The target is D-cysteine desulfhydrase from Actinomycetota, possibly a single domain of the enzyme. The site spans several helices and loops, where small and hydrophobic side chains lie among a few acidic ones.

Target sequence: MIAPVSLGTWPTPLEAAPRLAARLGLAELWFKRDDLNGLGGGGNKIRKLQYTCAEALAVGATTVITSGAPQSNHARLTAAAAARLGLACVLVLDGPPPDDQRGNLLLDGLAGAEIVWGGHRPLAEVVAHEAETRSAYLIPFGGTSPASTQGYVDCGRELRAQVPDVEAAEVVVALGSGGTMAGLVRELGAERVIGVSVGAVPDPRATVAGLLVGEVEPDALRIDGSQVGAGYRTFTDAARAALETTARDEGVFLDPTYTGRAMAALLAGSFPHGDRVIFLHTGGLPGLFGHPQV

Starting minibinder, 75 residues: MKKIELTEEELKEIYKELKEAAKEAVEEHPSLTEEPYYSIALFKLYDRGISGPVLTLPKVSLKLFKFIREEIEKR

Modelled complex:
Amino acid sequence: MIAPVSLGTWPTPLEAAPRLAARLGLAELWFKRDDLNGLGGGGNKIRKLQYTCAEALAVGATTVITSGAPQSNHARLTAAAAARLGLACVLVLDGPPPDDQRGNLLLDGLAGAEIVWGGHRPLAEVVAHEAETRSAYLIPFGGTSPASTQGYVDCGRELRAQVPDVEAAEVVVALGSGGTMAGLVRELGAERVIGVSVGAVPDPRATVAGLLVGEVEPDALRIDGSQVGAGYRTFTDAARAALETTARDEGVFLDPTYTGRAMAALLAGSFPHGDRVIFLHTGGLPGLFGHPQV
Amino acid sequence: MKKIELTEEELKEIYKELKEAAKEAVEEHPSLTEEPYYSIALFKLYDRGISGPVLTLPKVSLKLFKFIREEIEKR
């Protein structure tokens, strides 16, 4: 892995959450604030973009291109990283243009990204054709790559330095495409990490085990599936309640898709855990402002 | 951007590695979908020493998706 370019403020804060801890009956609850890494509204994708943008710069790219859904945090953070680095950014976004430009899509435009709407065409084909036409550096579709795993190995190392006796604590994290969980598991061990599935992949256990390339048995992975609801795009009642509770207890704002579901699982007591919990805030707040059910 | 030029022989070898990684991903995890398979295959190809810039070449990326689709259809 090439040496990363710095795109954020590191380490991200570890903050005590004593009112929410009391609500949950925990001895300690911390937020690991990966939403506060600074660039482009923050979030977990900055850790991987430090590596992938370093690769782009090493080959002399002047334009980067990637793809995603209209409310993709990956797309928004790619646009912000490109702007910081003086690169042009092209975003190939799924579906037809929406009627208004809210949330992540507003930030894409504000950062100066050029948007190409894919309609209903396969995004992998559209992004590849646009990359070739523009001589643009293609940042991998899907948001999960060796760089995303390494970024969360790095996060696990920060936690080892920040948390007294980290071996007696457990990390709760939203489980999307699996790279964040895979990196944390690699650094901290499977028994220390609980992934809360958001419905982004059909078999999150097999997915995370596959990203770990046989290093961890699938049955060793701690994955909660209770919060998917009607599906990935749904803002569930439990996530809505989790957003309200966390905001009112600690002044911390969660997103409806990822961190809201992870907190909903913790509030529901849907998985066993010890008395010392680290809630990994992976960001995503702009998605609250762009979610169609908000 | 520096142009990455691959000879026909180099491209043939890359495509062989792509096909093998796609086959391994699908055989090892038979119930997944295209995107998780693409991610798993990237990890395998990286471990084989294929660089990120090569894997992100448009024709290489599309070819990997094609091999994954073929392996899914064989299930």

All structures and effects on binding described here are computed predictions, not measurements. Substitutions are always in the binder.

## Step 1: L32I

Binder loop residue L32 rests against target D203 and A206. With L32I in place, the binder is predicted to underperform the starting design, so leucine stays. Isoleucine keeps D203 but loses A206, perhaps because branching nearer the backbone alters its reach.

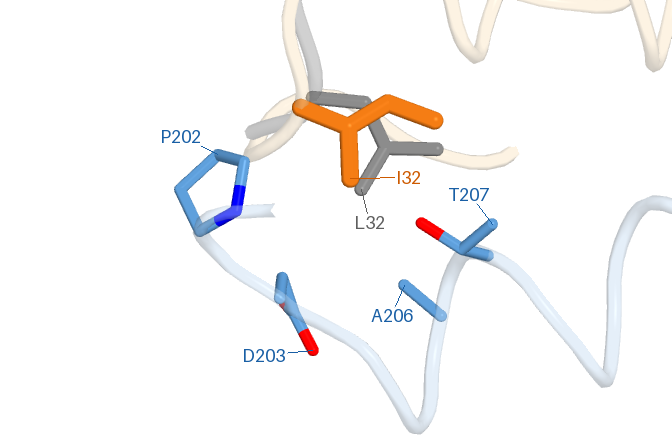
L32I beside target D203 and A206, with the old side chain gray, the new one orange and target residues blue. In every panel, a dashed line is a polar contact in that particular model; the text follows the consensus of the predictions, so the two can differ.

## Step 2: S61Y

S61, in binder helix 3, only grazes target L138. Predicted affinity is higher with S61Y, which is carried forward. The tyrosine meets target A124, V127, L138 and P140, and binder Y38 gains contact with P140. The ring probably covers a hydrophobic patch that serine leaves open.

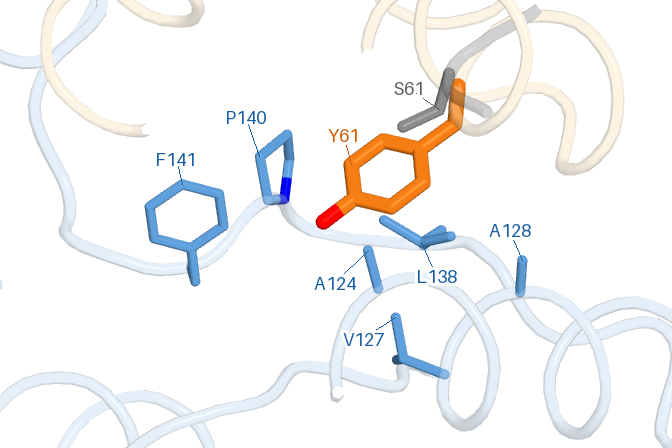
S61Y among target A124, V127, L138 and P140.

## Step 3: H29Y+T56S

In the binder's loops, H29 touches target G210, and T56 touches target L138 and P140. The binding outlook is predicted to be neutral, and neither substitution is kept. Tyrosine adds target A206 and A209, while serine trades threonine's packing for contact with target Y137 and hydrogen bonds to Y137 and the L138 backbone. Gains and losses may cancel, or both may be small.

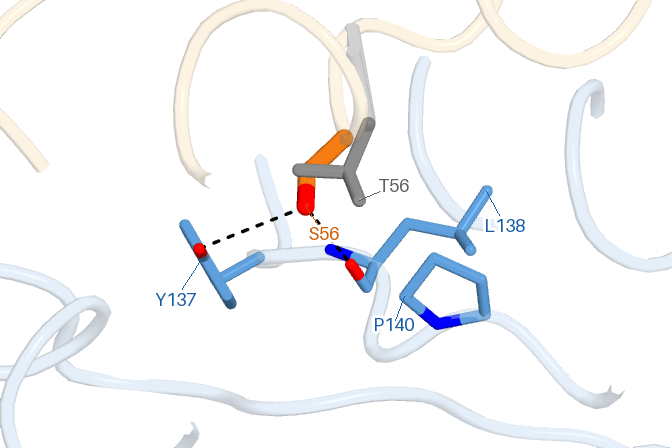
T56S beside target Y137, L138 and P140.

## Step 4: E35S+Y46H

In binder helix 2, E35 lies against target F141 and Y46 against target P146. With both replaced, the binder is expected to match the best design so far, which stands. Histidine retains P146, whereas serine has no stable partner, suggesting that the glutamate's contact contributes little.

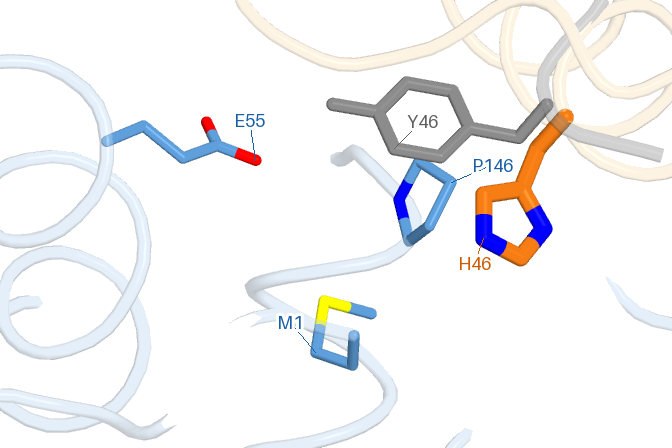
Y46H near target M1, E55 and P146.

## Step 5: H29Y

Binder H29, next to target G210, now changes alone. Predicted affinity is similar to that of the best design so far, and histidine stays. Tyrosine again extends to target A206 and A209, but the wider contact apparently adds little in this design.

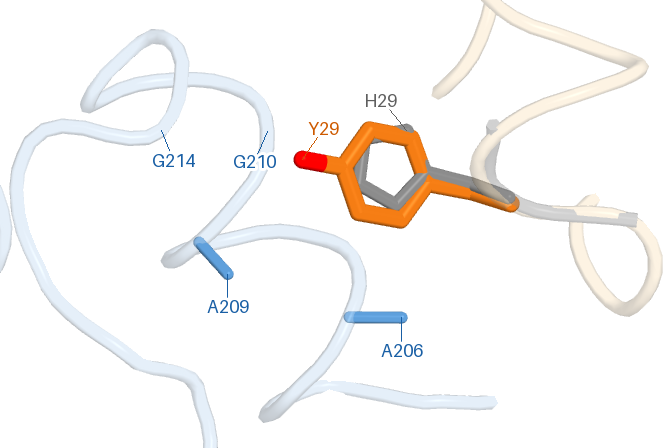
H29Y beside target A206, A209 and G210.

## Step 6: T33A+P58D

Binder loop residue T33 touches target P202, and P58 in helix 3 sits against target A128, A131 and E132. The computed binding outlook is strongly negative, and the pair is dropped. Alanine keeps P202, but aspartate loses A131 and places a negative charge near E132. Repulsion is a plausible cause, although T33A may contribute.

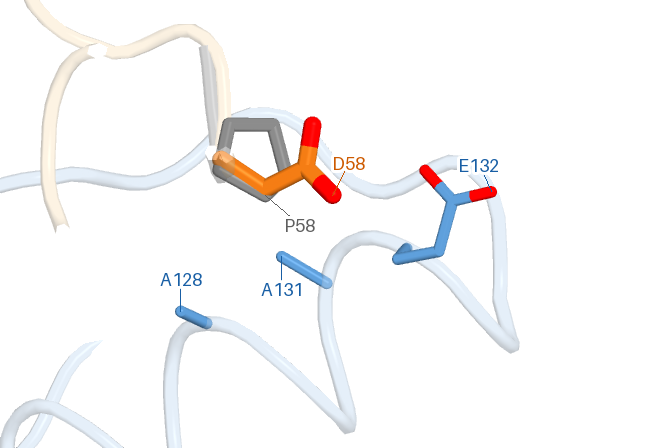
P58D beside target A128, A131 and E132.

## Step 7: F43L+K44Y+Y46S

In binder helix 2, F43 contacts target S145, P146, T149 and L211, K44 has no steady partner, and Y46 touches target P146. With all three replaced, the binder is predicted to outperform the best design so far and takes its place. Leucine gives up T149, serine keeps P146, and the new tyrosine reaches target V213. Binder K2, I40 and T56 also gain packing against target V59, L211 and Y137, respectively. Broader hydrophobic contact may explain the gain, but no single substitution can be credited.

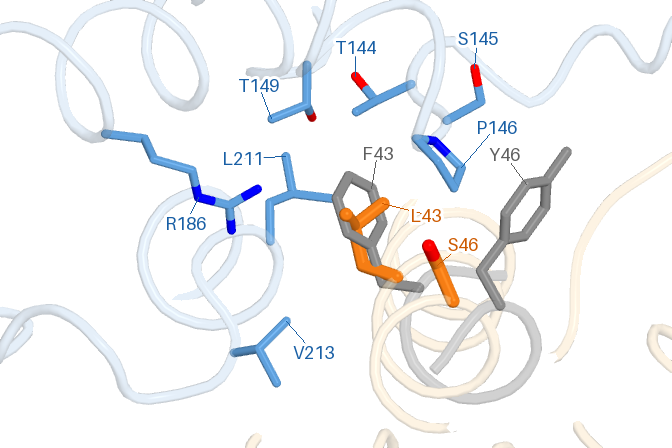
F43L+Y46S near target S145, P146, T149 and L211.

## Step 8: P36E+S39T

In binder helix 2, P36 touches target V201, while S39 lies against target T144 and hydrogen-bonds to its backbone. Predicted affinity is much lower, and the pair is discarded. Glutamate adds a hydrogen bond to target T207, and threonine adds target S145 and L211. However, binder S31 and L32 lose target D203, and binder I40 loses L211, suggesting that the larger side chains displace their neighbors.

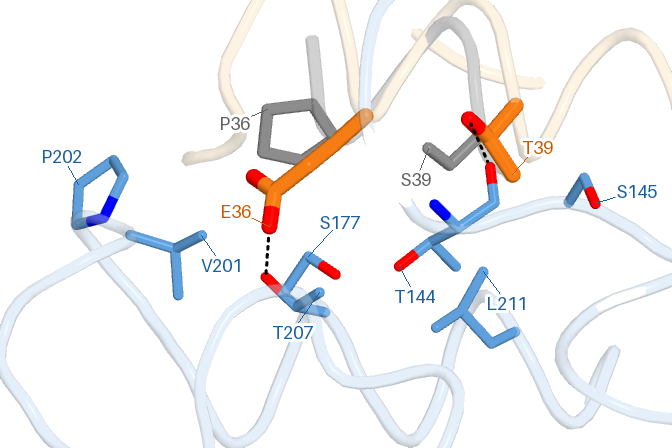
P36E+S39T near target T144, V201, T207 and L211.

## Step 9: K2Q+T33V

In the binder's loops, K2 touches target V59 and shares a backbone hydrogen bond with it, while T33 brushes target P202. The modelled binding outlook is strongly negative, so neither change is kept. Glutamine preserves the V59 contacts, valine packs against P202, and binder R69 gains a salt bridge to target E125. Binder I40, L43 and S46 lose target L211, S145 and P146, respectively, so a loosened helix 2 may be responsible.

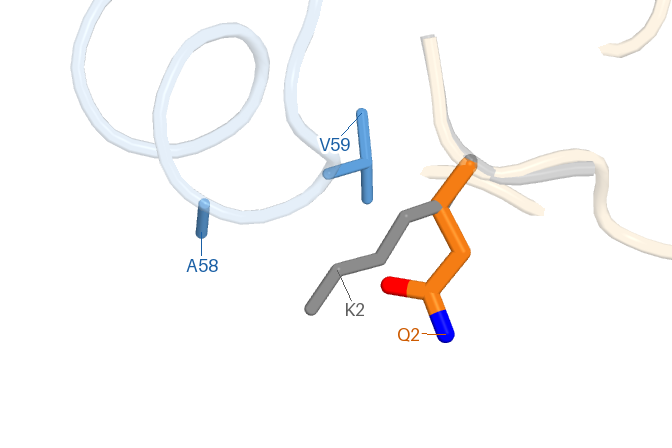
K2Q beside target A58 and V59.

## Step 10: I40F

I40, in binder helix 2, rests on target G210 and L211. With I40F in place, the binder is predicted to fall far behind the best design so far, and isoleucine stays. The ring adds target T207, and binder E35 reaches target G142 and G143. Meanwhile, binder K2 loses packing against target V59, H29 against target G210, and S31 its hydrogen bond to target D203. The extra bulk probably shifts the binder.

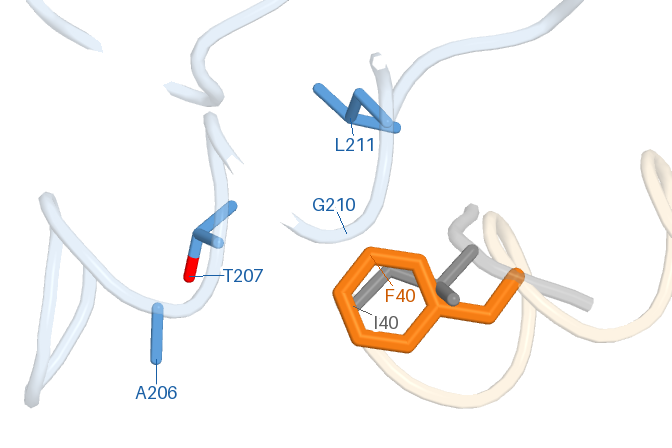
I40F beside target T207, G210 and L211.

## Step 11: H29Y+L43M

Binder H29 touches target G210, and binder L43 touches target S145, P146 and L211. Predicted affinity is higher, and both substitutions are carried forward. Tyrosine adds target A206 and A209, while the flexible methionine also reaches target T149. Since H29Y alone makes little difference in step 5, methionine or the combination probably accounts for the gain.

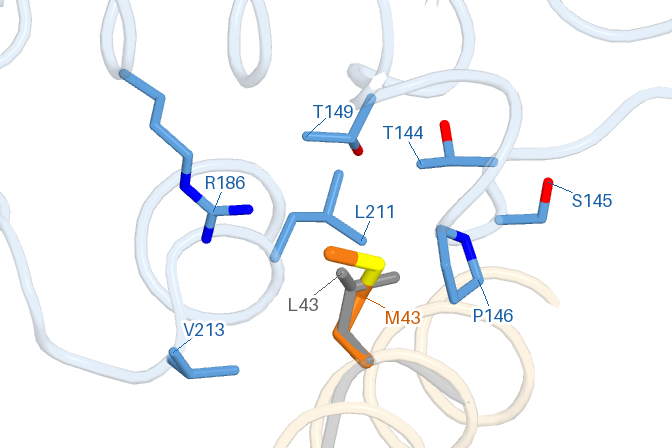
L43M among target S145, P146, T149 and L211.

## Step 12: E35R+G52N+L62P

Binder E35 touches target F141, loop residue G52 skims target E55, and L62 in helix 3 contacts target A124, E125 and A128. The predicted binding outlook is strongly negative, and all three changes are dropped. The variant cannot be placed reliably, so contacts offer no explanation. Proline may disrupt helix 3, although its effect is not isolated.

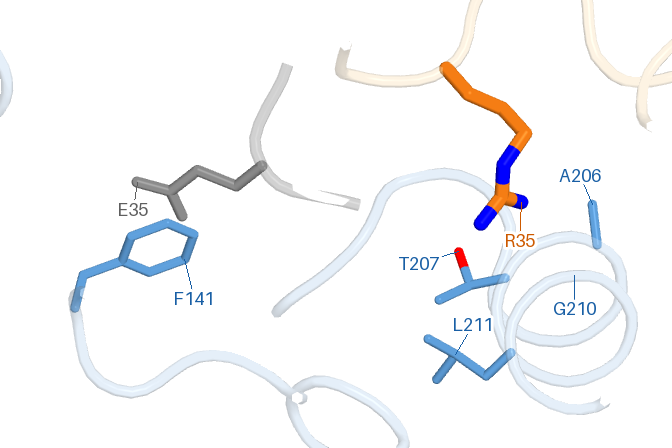
E35R, overlaid on the earlier design's pose, with target F141, T207 and L211.

## Step 13: K2R+S39G

Binder K2 and S39 touch target V59 and T144, respectively, each hydrogen-bonding to its partner's backbone. With K2R+S39G in place, the binder is expected to match the best design so far, which is retained. Arginine preserves the V59 contacts, glycine only grazes target T144 and L211, and binder P53 gains target E55. The serine's hydrogen bond thus appears dispensable.

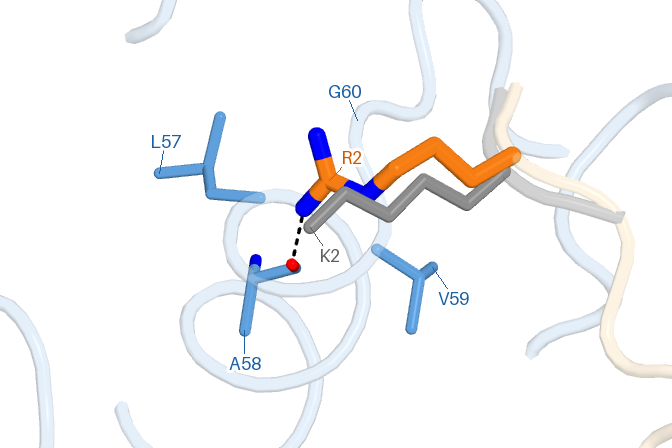
K2R beside target A58, V59 and G60.

## Step 14: L32Y+S39Q

Binder L32 lies against target D203 and A206, and binder S39 against target T144. Computed affinity is much lower, and the pair is rejected. Tyrosine adds packing against target P202 and T207 and hydrogen bonds to D203 and T207, while glutamine hydrogen-bonds to T144. Yet binder S31, I40 and P53 lose target D203, L211 and Y137, respectively, possibly because the bulkier residues crowd the interface.

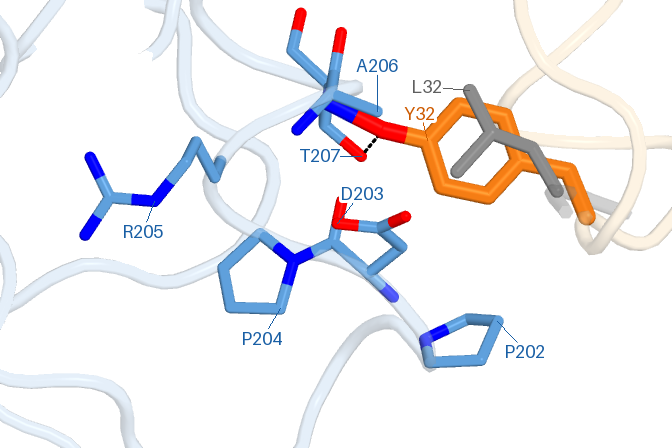
L32Y among target P202, D203, A206 and T207.

## Step 15: S39E+P53M

Binder S39 contacts target T144, and loop residue P53 rests on target V59 and Y137. The modelled binding outlook is strongly negative, so neither substitution is adopted. Glutamate leaves T144 for target G142, and methionine exchanges V59 for target E55. Binder Y38 shifts from target P140 to G142 and G143, while binder I40 and M43 lose some packing. Position 39 may lack room for a long, charged side chain, though P53M could also matter.

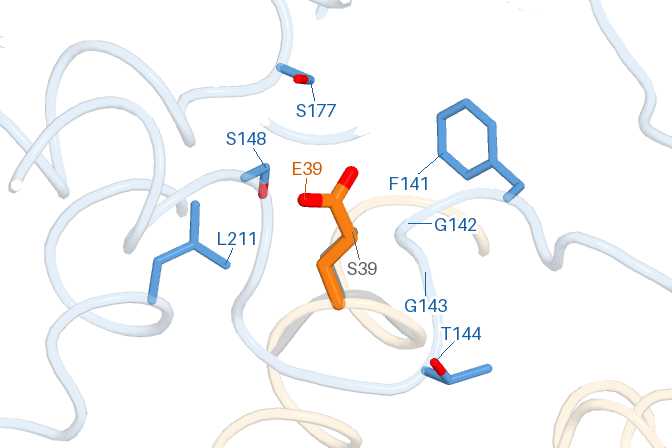
S39E near target G142, G143 and T144.

## Step 16: Y29T+G52R+P58L

Binder Y29 covers target A206, A209 and G210, G52 brushes target E55, and P58 meets target A128, A131 and E132. With all three replaced, the binder is predicted to underperform the best design so far by a wide margin, and the changes are dropped. No dependable pose emerges to explain the loss. Replacing a flexible glycine and a rigid proline could alter the backbone leading into helix 3.

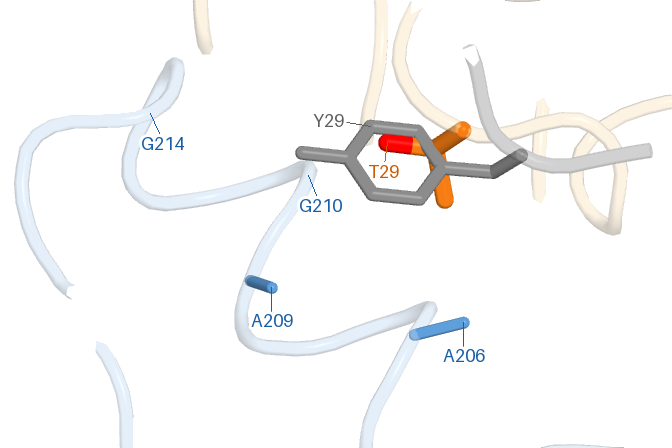
Y29T, overlaid on the earlier design's pose, with target A206, A209 and G210.

## The final design and what the target favors

The best design overall comes from step 11 and carries H29Y+F43M+K44Y+Y46S+S61Y. It is predicted to bind far better than the start, with a confidently modelled interface.

Final sequence: MKKIELTEEELKEIYKELKEAAKEAVEEYPSLTEEPYYSIALMYLSDRGISGPVLTLPKVYLKLFKFIREEIEKR

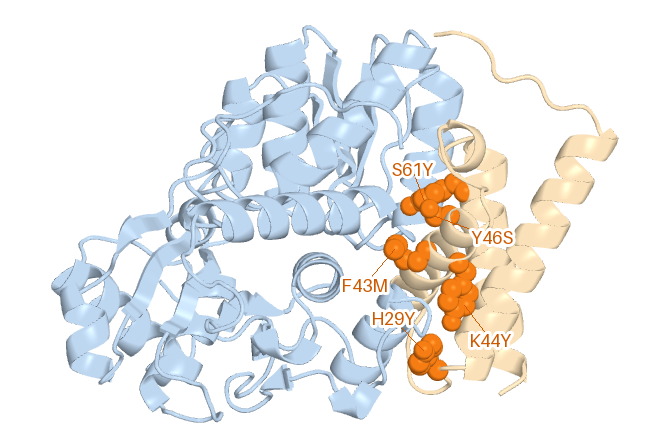
The final complex, with the target pale blue, the binder pale orange and side chains that differ from the start as orange spheres.

The predictions favor added hydrophobic contact that preserves the existing fit. The clearest case is tyrosine at binder position 61, over target A124, V127, L138 and P140. In combination, they also favor methionine at 43 against target P146, T149 and L211, tyrosine at 44 against target V213, and tyrosine at 29 near target A209, with serine sufficient at 46.

They support keeping binder L32 and I40 against the target stretch from D203 to L211, avoiding isoleucine at 32 and phenylalanine at 40. Less certainly, because these positions change only alongside others, they favor serine or glycine at 39 beside target T144, and retaining binder T33, P36, G52, P53, P58 and L62. They argue against negative charge near target E132, proline at binder position 62, and bulk that wins local contacts at the expense of established ones, such as the hydrogen bond from binder S31 to target D203.